# A nanobody against a Wenjunlia tyrosinilytica methyltransferase

Our target is a methyltransferase family protein from Wenjunlia tyrosinilytica, possibly just one domain of it. The site is a mostly helical surface with short adjoining loops, mixing hydrophobic and charged side chains.

Here is the target: MKPDAVTTAGDAKGQTATSFAPEASDADPPSPNAIFELTSAYRASRVLTAAVELDLFGMLAAGPAGEERIREELGLHPRGAGDFLDALVVLGLLERADGEYRNSPLSARYLDRGQPTYLGGCAELSASTVFPAWARLTTALRTGEPQVEPPSDDTRGRIRQEDPDRFRRFLSSMDAVNGRLAEELARCVDWSRYG

And here is our starting binder, a 120-residue nanobody: DVQLVESGGGLVQPGGSLRLSCAASGDFSLILATGWYRQAPGKQRELVATIRLIGGKDYADSVKGRFTISRDNAKNTVYLQMNSLRPEDTAVYYCNAIVLGDFPSLKEYWGQGTLVTVSS

Numbering runs sequentially along each chain, without an antibody scheme. Every structure and outcome you will meet is a model's prediction, untested by experiment. We compare each design with the best so far, which we call the template.

## CDR3 and the Asp83 helix

We begin with the binder's Leu106→His, which is predicted to impair binding severely. Leucine packs against the target's Asp83, Asp86 and Ala87, while its backbone hydrogen-bonds to Asp83. With histidine, the model cannot place the nanobody reliably. A polar ring probably fits this spot poorly.

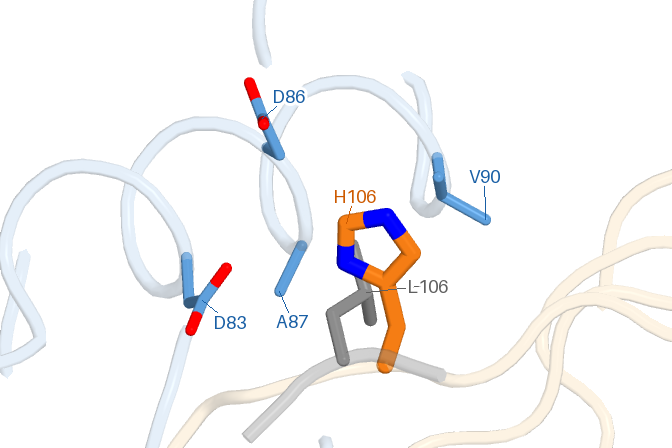
Leu106→His beside target Asp83, Asp86, Ala87 and Val90, with the old side chain gray, the new orange and the target blue. In every panel, a dashed line is a polar contact in that particular model; only those that persist from model to model count as bonds in the text.

Next, Leu106→Pro is predicted to be very damaging. Again, no dependable complex emerges. Proline constrains the backbone and lacks an amide hydrogen, so it may compromise both the packing and the bond to Asp83.

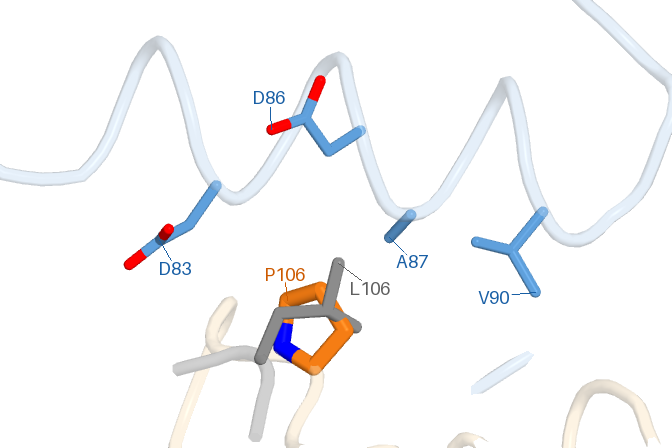
Leu106→Pro with target Asp83, Asp86, Ala87 and Val90.

## CDR1, CDR2 and the helical face

In CDR1, Gly26→Ser is predicted to be harmless, with no real gain. Glycine grazes the target's Phe36, and serine grazes Asn33 as well. The binder's Phe28 gains a backbone hydrogen bond to target Arg43, but we keep the original template.

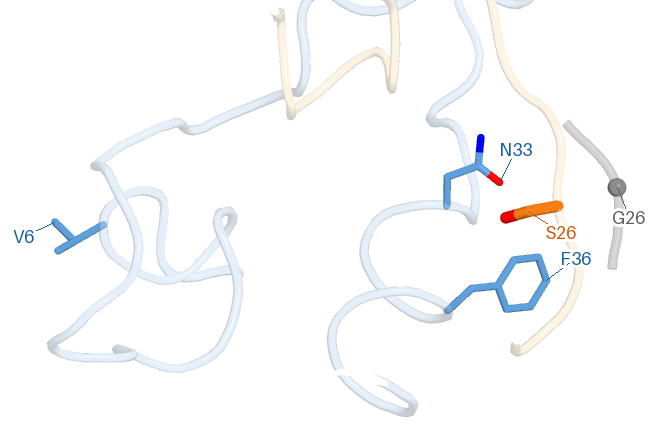
Gly26→Ser with target Val6, Asn33 and Phe36.

With Arg52→Met in CDR2, the nanobody is less likely to bind, by the model. Arginine hydrogen-bonds to the backbone of target Val90, which methionine's side chain cannot match. The binder shifts, and the cost may extend to CDR3: its Gly101 loses a backbone bond to target Arg43, and its Pro104 leaves target Gly80.

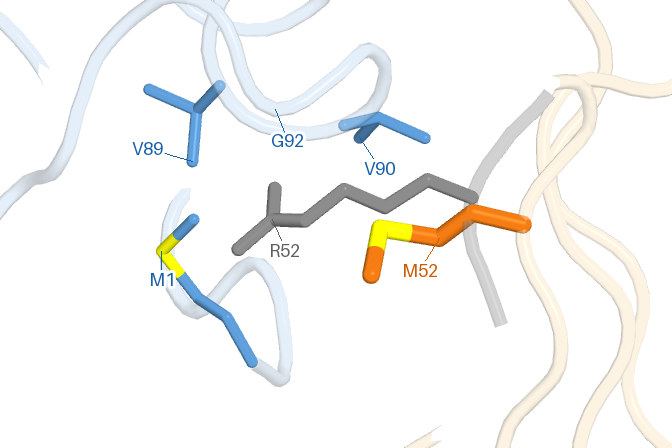
Arg52→Met with target Met1, Val89, Val90 and Gly92.

Now take Leu30→Phe together with Ile98→Thr in CDR3, a pair predicted to be harmful. Phenylalanine keeps leucine's packing on the target's Ser40, Ala41 and Ala44, and threonine, like isoleucine, rests on Val90. However, the binder's Arg52 loses its bond to Val90. We cannot say which substitution is responsible.

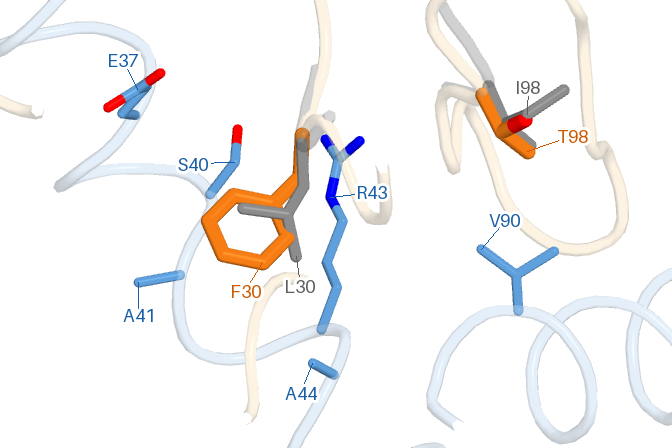
Leu30→Phe and Ile98→Thr with target Glu37, Ser40, Ala41, Arg43, Ala44 and Val90.

Leu30→Ile is predicted to be tolerated, without advantage. The β-branched isomer only brushes the target's Ser40 and Ala41 and no longer reaches Ala44. Leucine's snug packing therefore seems dispensable, though the template stays as it is.

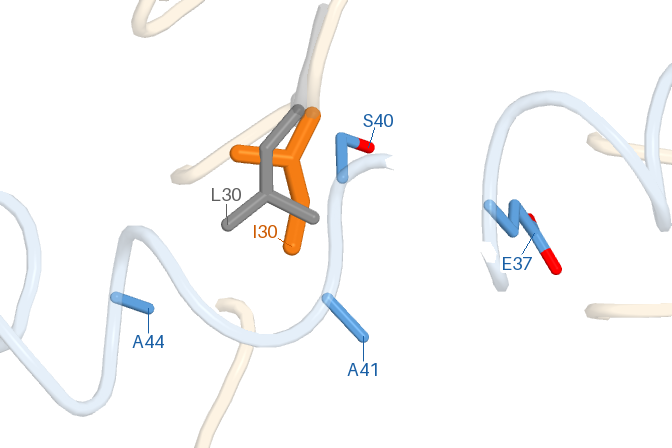
Leu30→Ile with target Glu37, Ser40, Ala41 and Ala44.

## CDR3, from Arg43 to Val90

Asp102→Leu leaves predicted binding about the same. Aspartate hardly contacts the target's Arg43, whereas leucine packs against it. The binder's Phe28 gains a backbone bond to that arginine, but Gly101 loses its own, and Pro104 comes off target Gly80. These changes may cancel, and we retain aspartate.

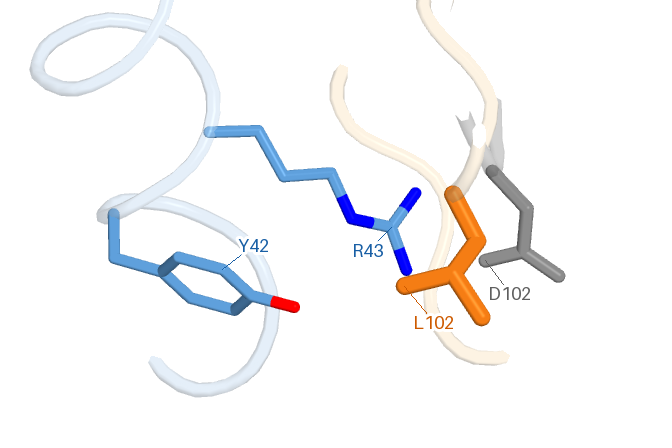
Asp102→Leu with target Tyr42 and Arg43.

The binder's Leu106→Asn is predicted to impair binding heavily. Where leucine lies along the target's Asp83, Asp86 and Ala87, asparagine yields no trustworthy arrangement. The two are similar in size, which suggests that leucine's hydrophobic surface matters, even beside acidic residues.

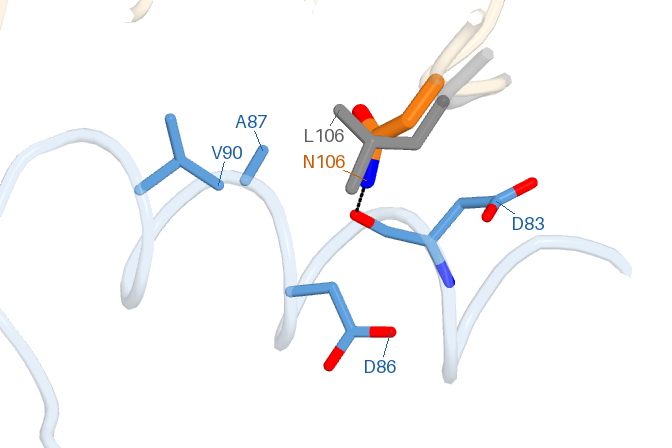
Leu106→Asn with target Asp83, Asp86, Ala87 and Val90.

Ile98→Phe is predicted to improve binding. Both side chains pack on the target's Val90, so the contacts alone do not explain the gain. Perhaps the broader ring covers the valine more fully. This design becomes our template.

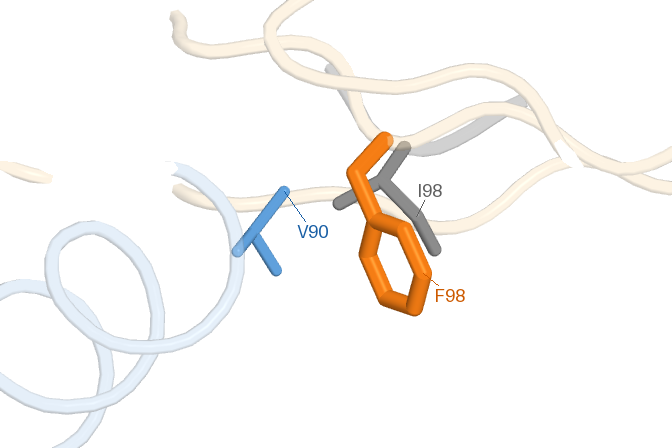
Ile98→Phe with target Val90.

Combining Ser105→Thr with Leu106→Gly makes the nanobody far less likely to bind, by the model. Serine only skims the target's Asp83, while leucine packs there, and the new design has no reliable placement. Given the earlier designs, we suspect the missing leucine, although this pair cannot isolate it.

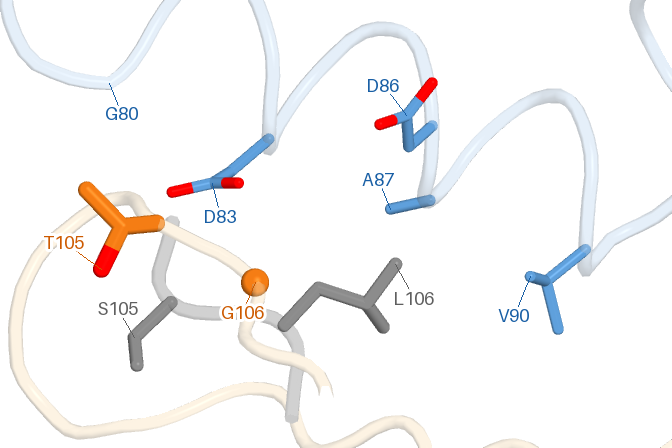
Ser105→Thr and Leu106→Gly with target Gly80, Asp83, Asp86, Ala87 and Val90.

## CDR1, CDR2 and the Gly92 loop

Ser29→Gly with Gly55→Leu is predicted to be advantageous. In this template, Ser29 lightly touches the target's Phe36, Glu37 and Ser40, and glycine makes equally faint contact with Ser40 and Arg43. Position 55 goes from no consistent contact to packing on the target's Gly92, Leu93 and Leu106.

Meanwhile, the binder's Leu53 and Ile54 release target Leu91, and its own Leu106 releases Ala87. The new hydrophobic patch may outweigh those losses, but neither substitution appears alone. We carry both forward.

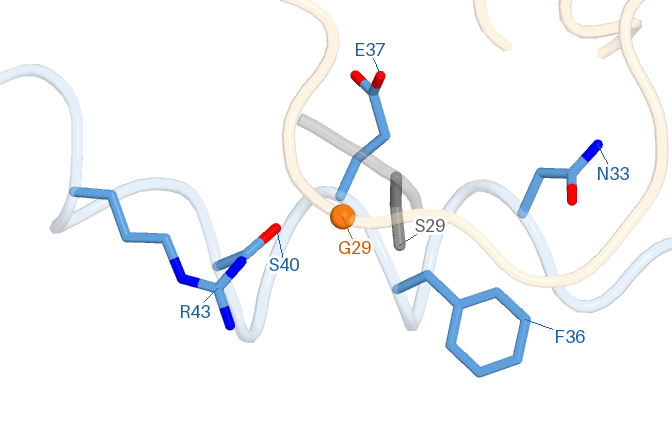
Ser29→Gly with target Asn33, Phe36, Glu37, Ser40 and Arg43.

Then comes Leu30→Gln, which is predicted to be helpful. Glutamine preserves the packing on target Ser40, Ala41 and Ala44 and adds hydrogen bonds to the backbone of Ala41, Arg43 and Ala44. That plausibly explains the gain, since the side chains of leucine, isoleucine and phenylalanine offer no such bonds.

The nanobody also shifts. Its Leu53 regains target Leu91 and its Ile54 meets Leu93, while Arg52 gives up its bond to Val90 and its packing on Leu91 and Gly92. Gln30 joins the template.

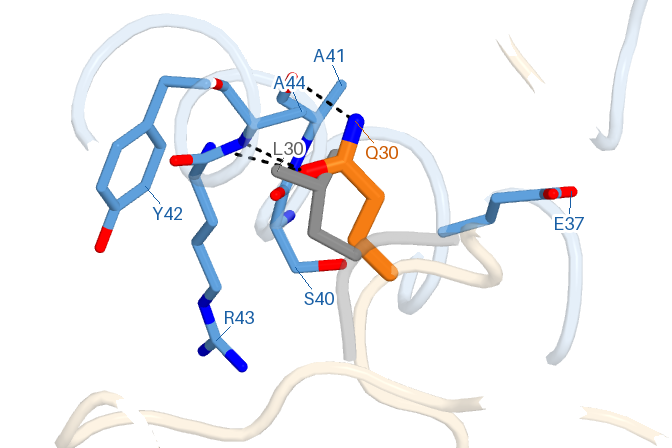
Leu30→Gln with target Glu37, Ser40, Ala41, Tyr42, Arg43 and Ala44.

## Across the three binding loops

In CDR3, Pro104→Ile is predicted to be tolerated, with little change either way. Proline packs on the target's Gly80 and Phe84, and isoleucine adds Asp83 as the binder repositions. Either nonpolar residue appears to serve, so proline stays.

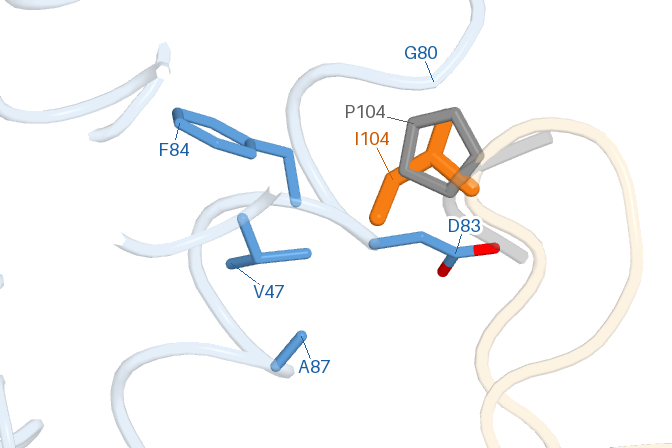
Pro104→Ile with target Val47, Gly80, Asp83, Phe84 and Ala87.

Leu32→Asp in CDR1 is predicted to be highly damaging. Leucine sits against the target's Ala87 and Leu91, and with aspartate the model finds no convincing complex. Burying a charge on this hydrophobic patch would probably mean shedding water with nothing gained in return.

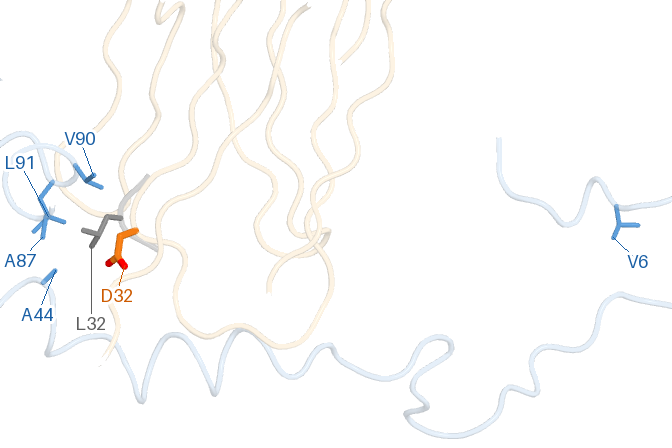
Leu32→Asp with target Val6, Ala44, Ala87, Val90 and Leu91.

For Ser105→Lys, the predicted effect is neutral. You might expect a salt bridge with the target's Asp83, but lysine, like serine, only glances off it. The binder's Leu106 loses its backbone bond to Asp83, apparently at little cost. We keep serine.

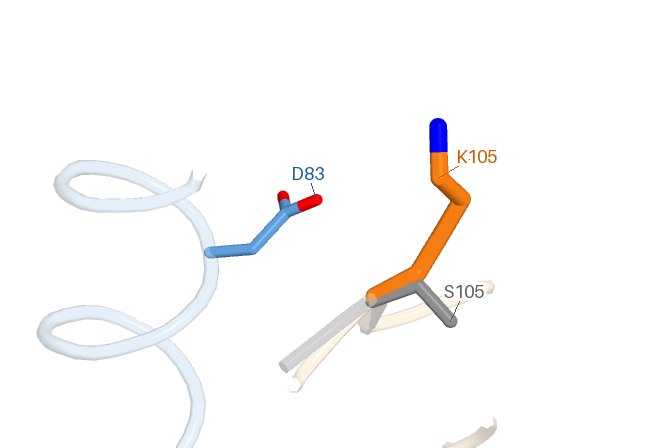
Ser105→Lys with target Asp83.

Gly56→Asn in CDR2 is predicted to impair binding. Neither residue holds a lasting contact with the target, though the nanobody moves and its Phe103 picks up target Arg79. The contacts leave the loss unexplained, but the loop may need glycine's backbone freedom.

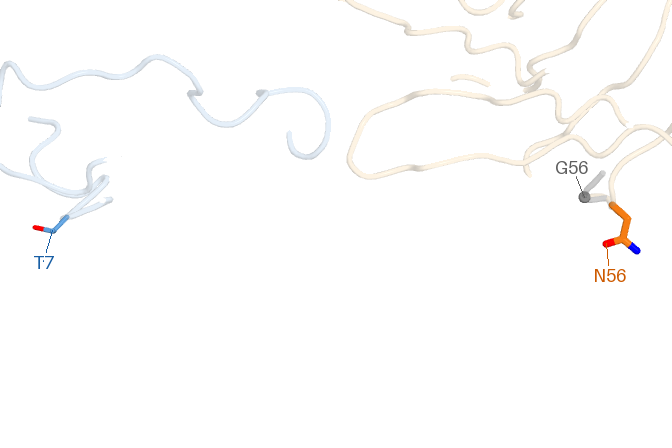
Gly56→Asn with target Thr7.

With Arg52→Gln and Leu106→Ile together, the nanobody is less likely to bind, by the model. Arginine by now only brushes the target's Val89, Val90 and Gly92, whereas glutamine hydrogen-bonds to the Val90 backbone. Isoleucine packs on target Asp83, Ala87 and Val90, but lacks leucine's Asp86 contact and backbone bond to Asp83.

The binder shifts, and its Ile54 trades target Leu93 for Leu91. We cannot divide the blame, but restoring the Val90 bond evidently does not guarantee a better design.

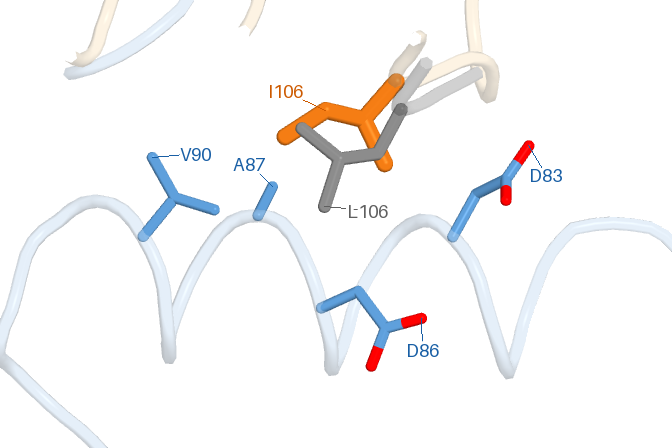
Leu106→Ile with target Asp83, Asp86, Ala87 and Val90.

## The assembled interface

Our best design carries Ser29→Gly, Leu30→Gln, Gly55→Leu and Ile98→Phe. It is predicted to be far more likely to bind than the starting nanobody, and the model is confident of its interface.

Here is its sequence: DVQLVESGGGLVQPGGSLRLSCAASGDFGQILATGWYRQAPGKQRELVATIRLILGKDYADSVKGRFTISRDNAKNTVYLQMNSLRPEDTAVYYCNAFVLGDFPSLKEYWGQGTLVTVSS

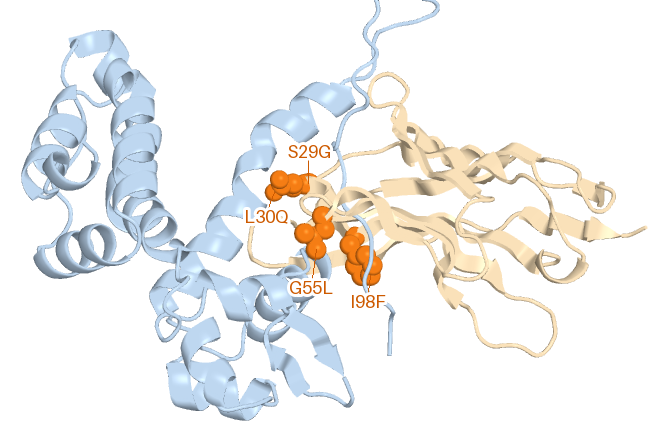
The final complex, with the target pale blue, the binder pale orange and the side chains that differ from the start as orange spheres.

So what does this target want? The predictions favor leucine at binder position 106, along the target's Asp83 and Asp86, and at position 32, against Ala87 and Leu91. They favor phenylalanine at 98 over target Val90, and glutamine at 30, which both packs and hydrogen-bonds to the helix backbone around Ala41. Leucine at 55, seen only alongside glycine at 29, extends a hydrophobic CDR2 surface along target Leu91 to Leu93.

Around this core, the binder's Leu100, Gly101 and Asp102 hold target Arg43 through backbone bonds and a salt bridge. Its framework Arg71 pairs with target Glu37, and its Phe28 and Asn76 pack on Asn33. Binder positions 26, 102, 104 and 105 accept the alternatives tried, without predicted benefit.

The predictions also favor keeping the binder's Arg52 and Gly56. Above all, they argue against a negative charge at binder position 32, and against polar residues, proline or probably glycine at 106.